Nanobody designs against a putative Corynebacterium ATPase

The target is a putative ATPase from Corynebacterium, possibly a single domain of it: MYLMYVDRLYLKPISNGDYSTSLPLARHLGALGTFRFTRPVTILTGENGAGKSTLIEAMACRLGFDAAGGVQAEFNRAAEWTTSKLHRALVIRGSLPLINGYFLRSETQFNVANAGEPVARSHSESIMDVVERHFFSKGLFILDEPEVGLSPIHQMALLGYIDMIARGGGQFIIATHSPIILAVPGADIWHLSSERLGQVAYEDHPIYLTYRDFLRDPQQRILGELGRLR

The starting nanobody, numbered sequentially like the target, is: QVQLQESGGGLVQPGGSLRLSCSASGSTSNIFAMGWYRQALGKQRELVANINSNGYTKYIDSVKGRFTISRDNAKNMVYLQMNSLKPEDTAVYFCNARGYRDLEDLPVQDYWGQGTQVTVSS

Folding the sequences together gives this model.
Amino acid sequence: MYLMYVDRLYLKPISNGDYSTSLPLARHLGALGTFRFTRPVTILTGENGAGKSTLIEAMACRLGFDAAGGVQAEFNRAAEWTTSKLHRALVIRGSLPLINGYFLRSETQFNVANAGEPVARSHSESIMDVVERHFFSKGLFILDEPEVGLSPIHQMALLGYIDMIARGGGQFIIATHSPIILAVPGADIWHLSSERLGQVAYEDHPIYLTYRDFLRDPQQRILGELGRLR
Amino acid sequence: QVQLQESGGGLVQPGGSLRLSCSASGSTSNIFAMGWYRQALGKQRELVANINSNGYTKYIDSVKGRFTISRDNAKNMVYLQMNSLKPEDTAVYFCNARGYRDLEDLPVQDYWGQGTQVTVSS
């Protein structure tokens, strides 16, 4: 058994009418009982509107991260900043002391979260600067669509850093749509749809299959898609 | 449980200096940030300076350049060096530690010292 900073989560019974309780996410977590983190890298993928971002934000808020991201307790230390109240029902357990963590938001989400507030450091940093400064071999790193704004080559570099740090004892929880980030070796990949939340092997993942089929014969795929639009 | 003990407060003339110290004892392995807050008479408690486990510091604007927070991890100590003190710095200063109470629910927990009085008067 691998010791982790976060090794499981579950939802307590919810007694309010918060919109997050009607999301597919909440139903599926309820049916699972306990979601277990069994590998150093856990990847969440999902359909729009199914609750992937809601879960990531609830975890970050529950663990003491700020809306802007960054290390724990850096900004807005007492605020409940999420649109949903899912974090109030969320129980998160771990096996290792969590003293080093980082919440990385996409550039778009970061800029929206910091509108009108001073930002001392992370607004101007490249993702590689963030990795160098904050992604130590021992800690928890929550990445919300880290591929946004990165070329494929930079996504490959990020994948390499994730793998290296995870092998060194870091733990990653990553929400992504990238077929490159999805390929992190040994990752536990979960896909969230309106109908289910389930583990998916990389080679069976819809994102991978779509890219694979397109890249094998782009012209054939383009012609097929133009036929569908008719 | 985390217990915090402040020291170093006192009476000082404007322009003077004080160094506050805070020692942490107990279950300190889950502490990810420590800092100083102050509460002037009739006002709300406010952050003065904070330092996280990675060494990042944050100060309120009114103390930048005058106050320096530092941490000695080996001794579980945090310090606030206060220079060029002004009458508006008069307050009770509280040490704060933030972490997770235990590993089973990972709830963010604030721990507070009893406070130490700093008085700056001419």

All structures and effects on binding described here come from computation, not experiment.

The first design changes Y100L in the binder's CDR3 and is predicted to bind far more weakly than the starting sequence, which remains the reference. The tyrosine rests against target L63 and L98 and hydrogen-bonds to Q72 and the L63 backbone. With leucine, the nanobody cannot be placed reliably on the target. Leucine has no hydroxyl, but it also branches where the ring is flat, so either lost bonding or an awkward shape could be responsible.

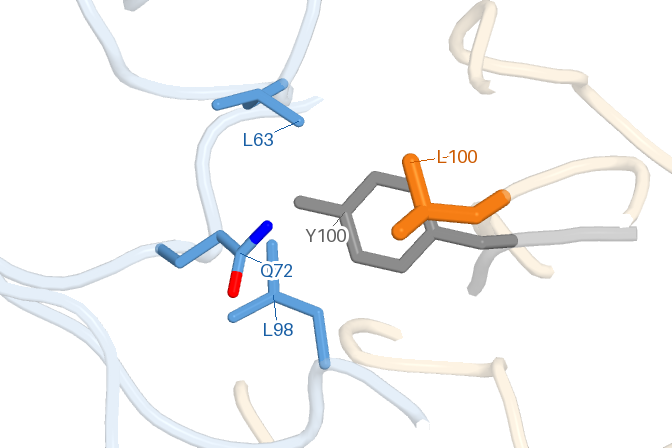
Y100L beside target L63, Q72 and L98, with the old side chain gray, the new one orange and target residues blue. Here and below, any dashes link polar atoms that lie close in one sampled model; the text counts only contacts that most of the models share.

The next design combines N54S in CDR2 with Y100R, L103G and L106M in CDR3, and it underperforms in silico. In the reference, binder N54 hydrogen-bonds to target N100, binder L103 lies against target S95 and L96, and binder L106 fits against target L63, I92 and R93. These side chains and the tyrosine all change at once, and no trustworthy pose emerges, so the blame cannot be divided. None of the changes is kept.

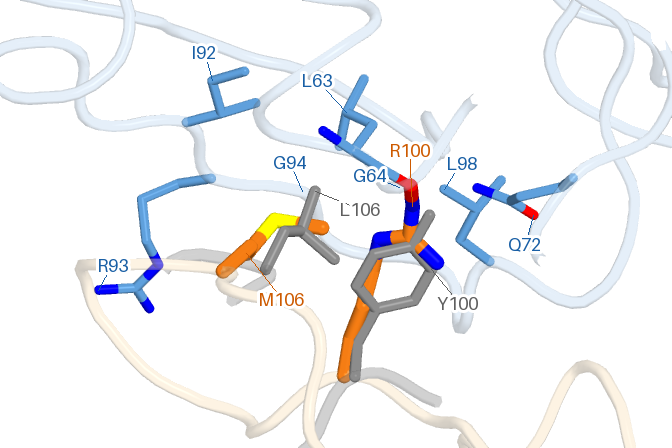
L106M and Y100R with target L63, G64, Q72, I92, R93, G94 and L98.

With Y100V alone, the design is far inferior by the score and is dropped. Again the binding mode is unresolved. Valine cannot make the tyrosine's hydrogen bonds to target Q72 and L63, and it puts bulk close to the CDR3 backbone. Neither branched aliphatic residue seems to suit this position.

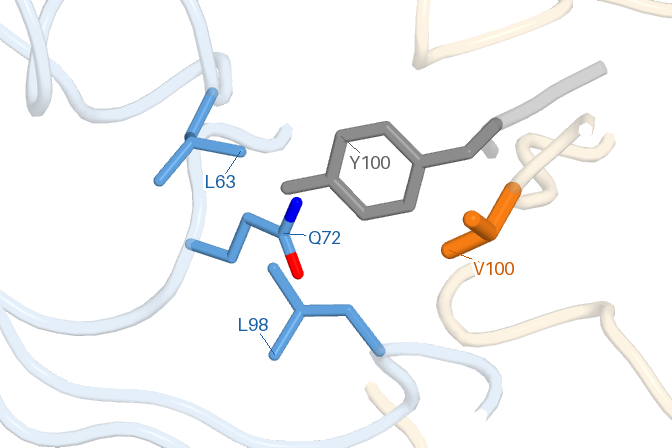
Y100V with target L63, Q72 and L98.

N30L, in CDR1, is predicted to bind more tightly and becomes the reference. The asparagine only grazes target P97, L98 and I99, whereas the leucine settles against P97. This stretch of target loop is nonpolar, so a hydrocarbon side chain is plausibly a better partner than an amide. Elsewhere, binder L103 shifts its packing from target L96 to G94.

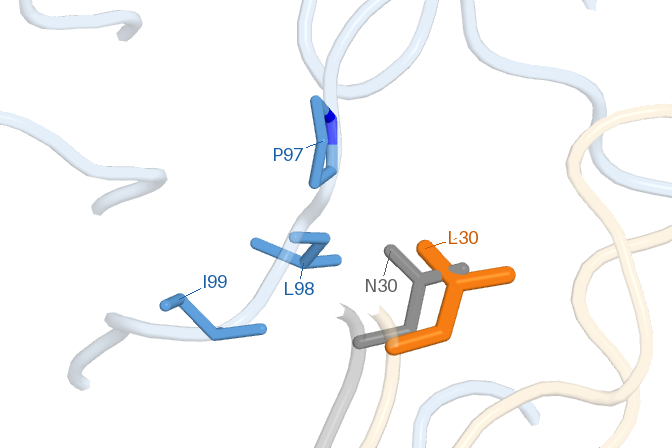
N30L beside target P97, L98 and I99.

Adding P107W in CDR3 gives a design that outperforms the reference by a wide margin in silico and replaces it. Both proline and tryptophan lie against R62 in a target helix, but the indole offers a broad aromatic face of the kind that pairs well with arginine. The neighboring binder V108 also gains a main-chain hydrogen bond with R62, perhaps because removing proline lets the loop adjust. Binder L103 moves back from target G94 to L96, and binder L106 loses its packing on target R93.

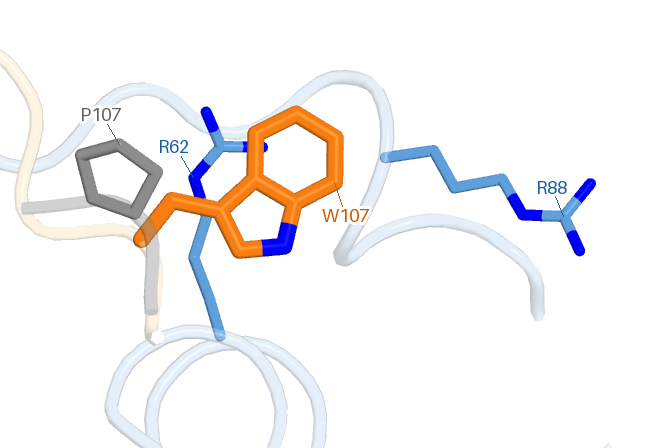
P107W with target R62 and R88.

The next design makes N52A and S53G in CDR2 together with Y100A and D102S in CDR3. It is superior by the score, and all four changes carry forward. Binder N52 only brushes target V71 and A73, while the alanine sits against target N100. Binder G53 gives up the serine's packing on target I99 but hydrogen-bonds to it main chain to main chain, as binder N54 now does too. Smaller side chains may let CDR2 lie closer to this loop. Binder F32 also picks up target L98, and binder Y37 bonds to the backbone of target F75, although binder L47 leaves F75 and binder L103 leaves target S95 and L96.

Binder A100 retains only a faint contact with target L98, and position 102 has no lasting contact as aspartate or serine. The tyrosine is therefore dispensable in this setting, which suggests that leucine and valine suffer from their own shape or from the different surrounding sequence. No single change can take the credit.

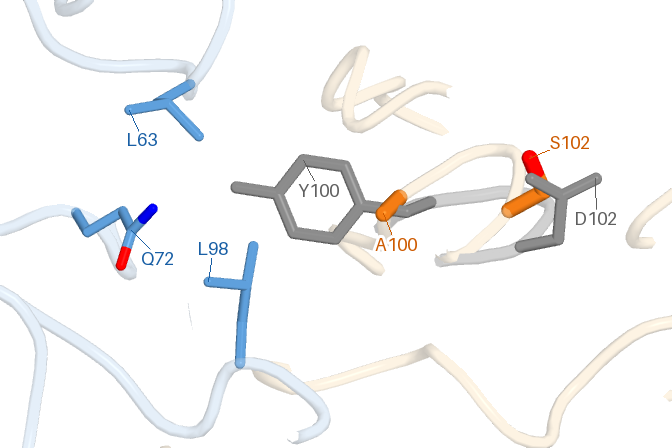
Y100A and D102S with target L63, Q72 and L98.

F32V, in CDR1, is predicted to bind much more weakly and is discarded. The phenylalanine spans target Q72, L98, I99 and N100, bridging two loops. Valine keeps Q72 and L98 and adds A73, but no longer reaches I99 or N100. Binder A52 and N54 lose their packing on that same stretch, and binder Y37 loses its bond to target F75. The large ring probably helps seat its neighbors as well as filling its own space.

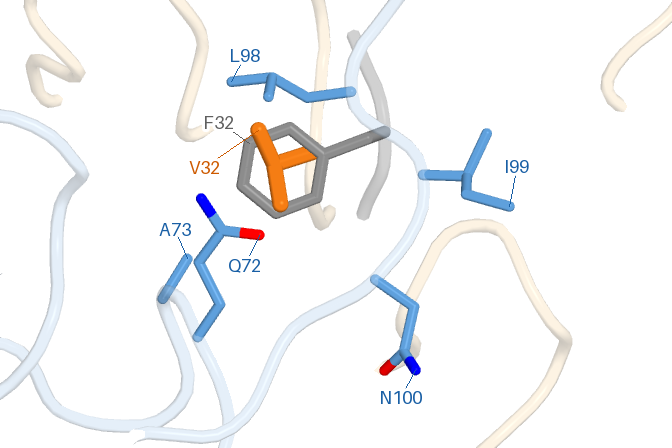
F32V among target Q72, A73, L98, I99 and N100.

Made on its own, L106M leaves predicted binding essentially unchanged, so leucine stays. Methionine preserves the contacts with target L63, I92 and R93 and the main-chain bond to I92, and extends to L98. Binder N54 and Y56 also gain target F136, and binder D105 gains target V91, without a net benefit. This largely nonpolar site appears to accept either aliphatic side chain.

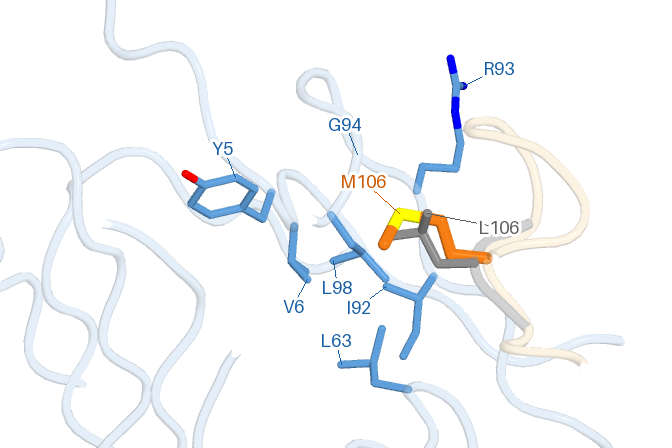
L106M with target Y5, V6, L63, I92, R93, G94 and L98.

Changing R98S in the binder's CDR3 makes the design far inferior by the score, and the arginine is retained. In the reference it hydrogen-bonds to the backbone of target G64, Q72 and E74 and lies along G64, A73, E74 and F75. A long side chain ending in a guanidinium group is well suited to gathering backbone carbonyls. Serine is too short, and merely skims target A73 and R77. Binder L30, A33 and Y37 also lose contacts with target P97, A73 and F75, respectively, suggesting that the arginine anchors much of the interface.

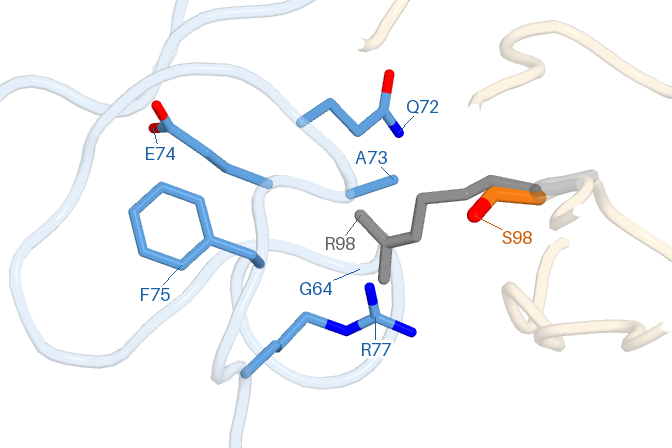
R98S with target G64, Q72, A73, E74, F75 and R77.

N50V, in CDR2, performs about the same as the reference in silico and is not adopted. The asparagine touches target A73 and hydrogen-bonds to its backbone, while valine keeps only the packing. Binder N54 and Y56 gain contact with target F136. The hydrogen bond seems either to be worth little or to be offset by nonpolar contact.

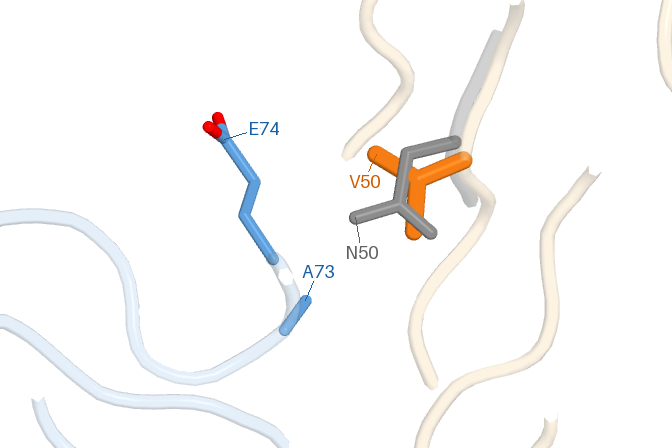
N50V beside target A73 and E74.

A design carrying A33I, Y56S, E104Y and L106Y, spread over all three CDRs, is predicted to bind far more weakly and is set aside. It yields no dependable pose. In the reference, binder A33 sits against target A73 and binder L106 against target L63, I92 and R93, so larger residues could crowd either site. Serine removes the ring with which binder Y56 covers target V71 and A73 and reaches E74, while binder E104 has little contact to lose. Which change matters most is unknown.

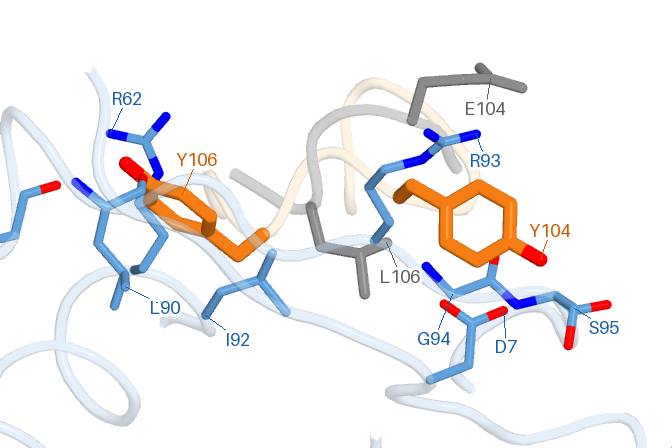
L106Y and E104Y, laid onto the reference pose, with target D7, R62, H87, L90, I92, R93, G94 and S95.

With Y56W in CDR2, the design is level with the reference by the score, and tyrosine stays. The tyrosine lies on target V71 and A73 and hydrogen-bonds to E74. Tryptophan lies on V71 and E74 and bonds to target H134 instead. This looks like an even trade between aromatic residues that can each donate a hydrogen bond.

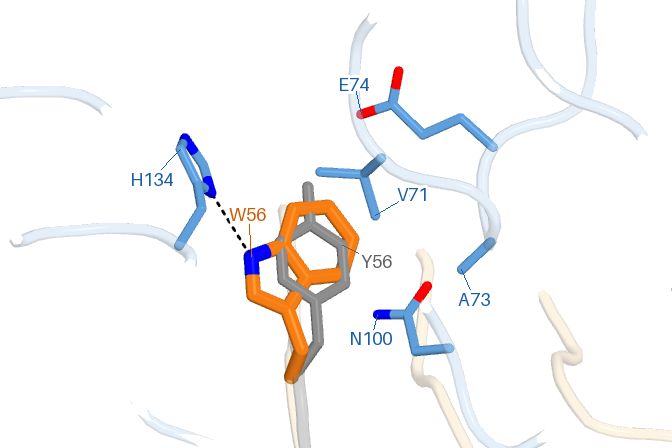
Y56W with target V71, A73, E74, N100 and H134.

Combining N50V with the CDR3 changes R98W, L103E and E104D gives a design that underperforms heavily in silico and is not kept. Its placement on the target is uncertain. N50V is neutral alone, binder E104 is peripheral, and binder L103 holds target G94 partly through its main chain. R98W is the likeliest cause, since an indole cannot reproduce the arginine's bonds to the target backbone, but this design does not isolate it.

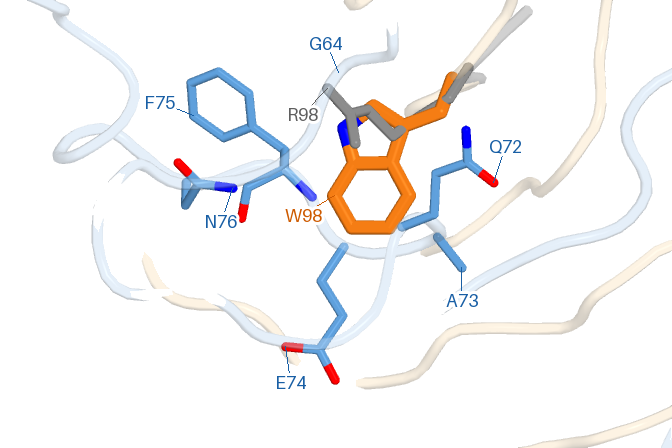
R98W, laid onto the reference pose, with target G64, Q72, A73, E74, F75 and N76.

The design with N50V, N54S and K58V in CDR2 and A100K in CDR3 is predicted to bind much more weakly, leaving the reference in place. No reliable complex is obtained here either. Serine shortens binder N54, which hydrogen-bonds to target N100 and S137, and valine removes the salt bridge from binder K58 to target E74. Lysine puts a long, charged side chain near the nonpolar target L98. Any of these could contribute.

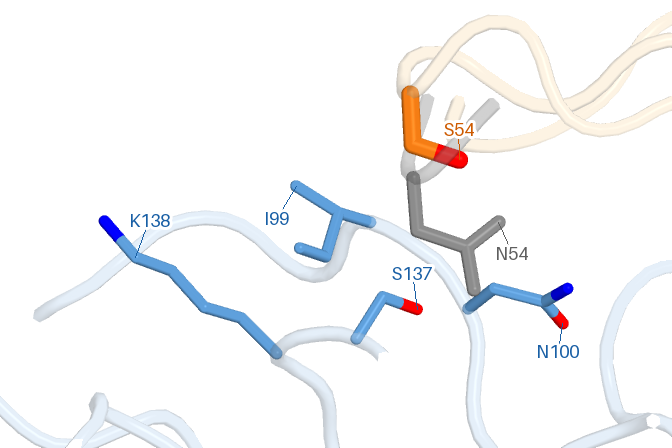
N54S, laid onto the reference pose, with target I99, N100, S137 and K138.

The best design carries N30L, N52A, S53G, Y100A, D102S and P107W. It is predicted to bind far more tightly than the start, with a confidently modelled interface, and its sequence is: QVQLQESGGGLVQPGGSLRLSCSASGSTSLIFAMGWYRQALGKQRELVANIAGNGYTKYIDSVKGRFTISRDNAKNMVYLQMNSLKPEDTAVYFCNARGARSLEDLWVQDYWGQGTQVTVSS

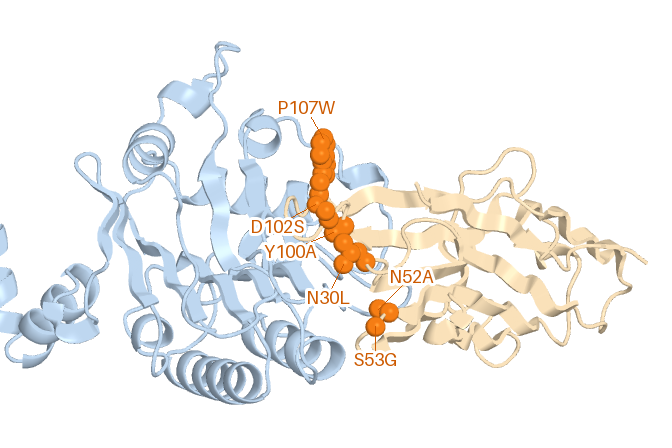
The whole final complex, with the target pale blue, the binder pale orange and side chains that differ from the start as orange spheres.

For this target, the predictions favor a binder with arginine at 98 to engage the target backbone at G64, Q72 and E74, a large ring at 32 between target Q72 and L98 to N100, tryptophan at 107 against target R62, and leucine at 30 against target P97. Small residues at binder 52, 53 and 100 are favored as a group. Binder 106 takes leucine or methionine, 56 tyrosine or tryptophan, and 50 asparagine or valine. The best model also keeps the hydrogen bonds of binder N54 and the salt bridges from binder K58 to target E74 and binder D105 to target R62, though none is tested alone. The predictions argue against shrinking binder F32 or R98, against leucine or valine at binder 100, at least in the starting sequence, and against replacing several well-seated side chains at once.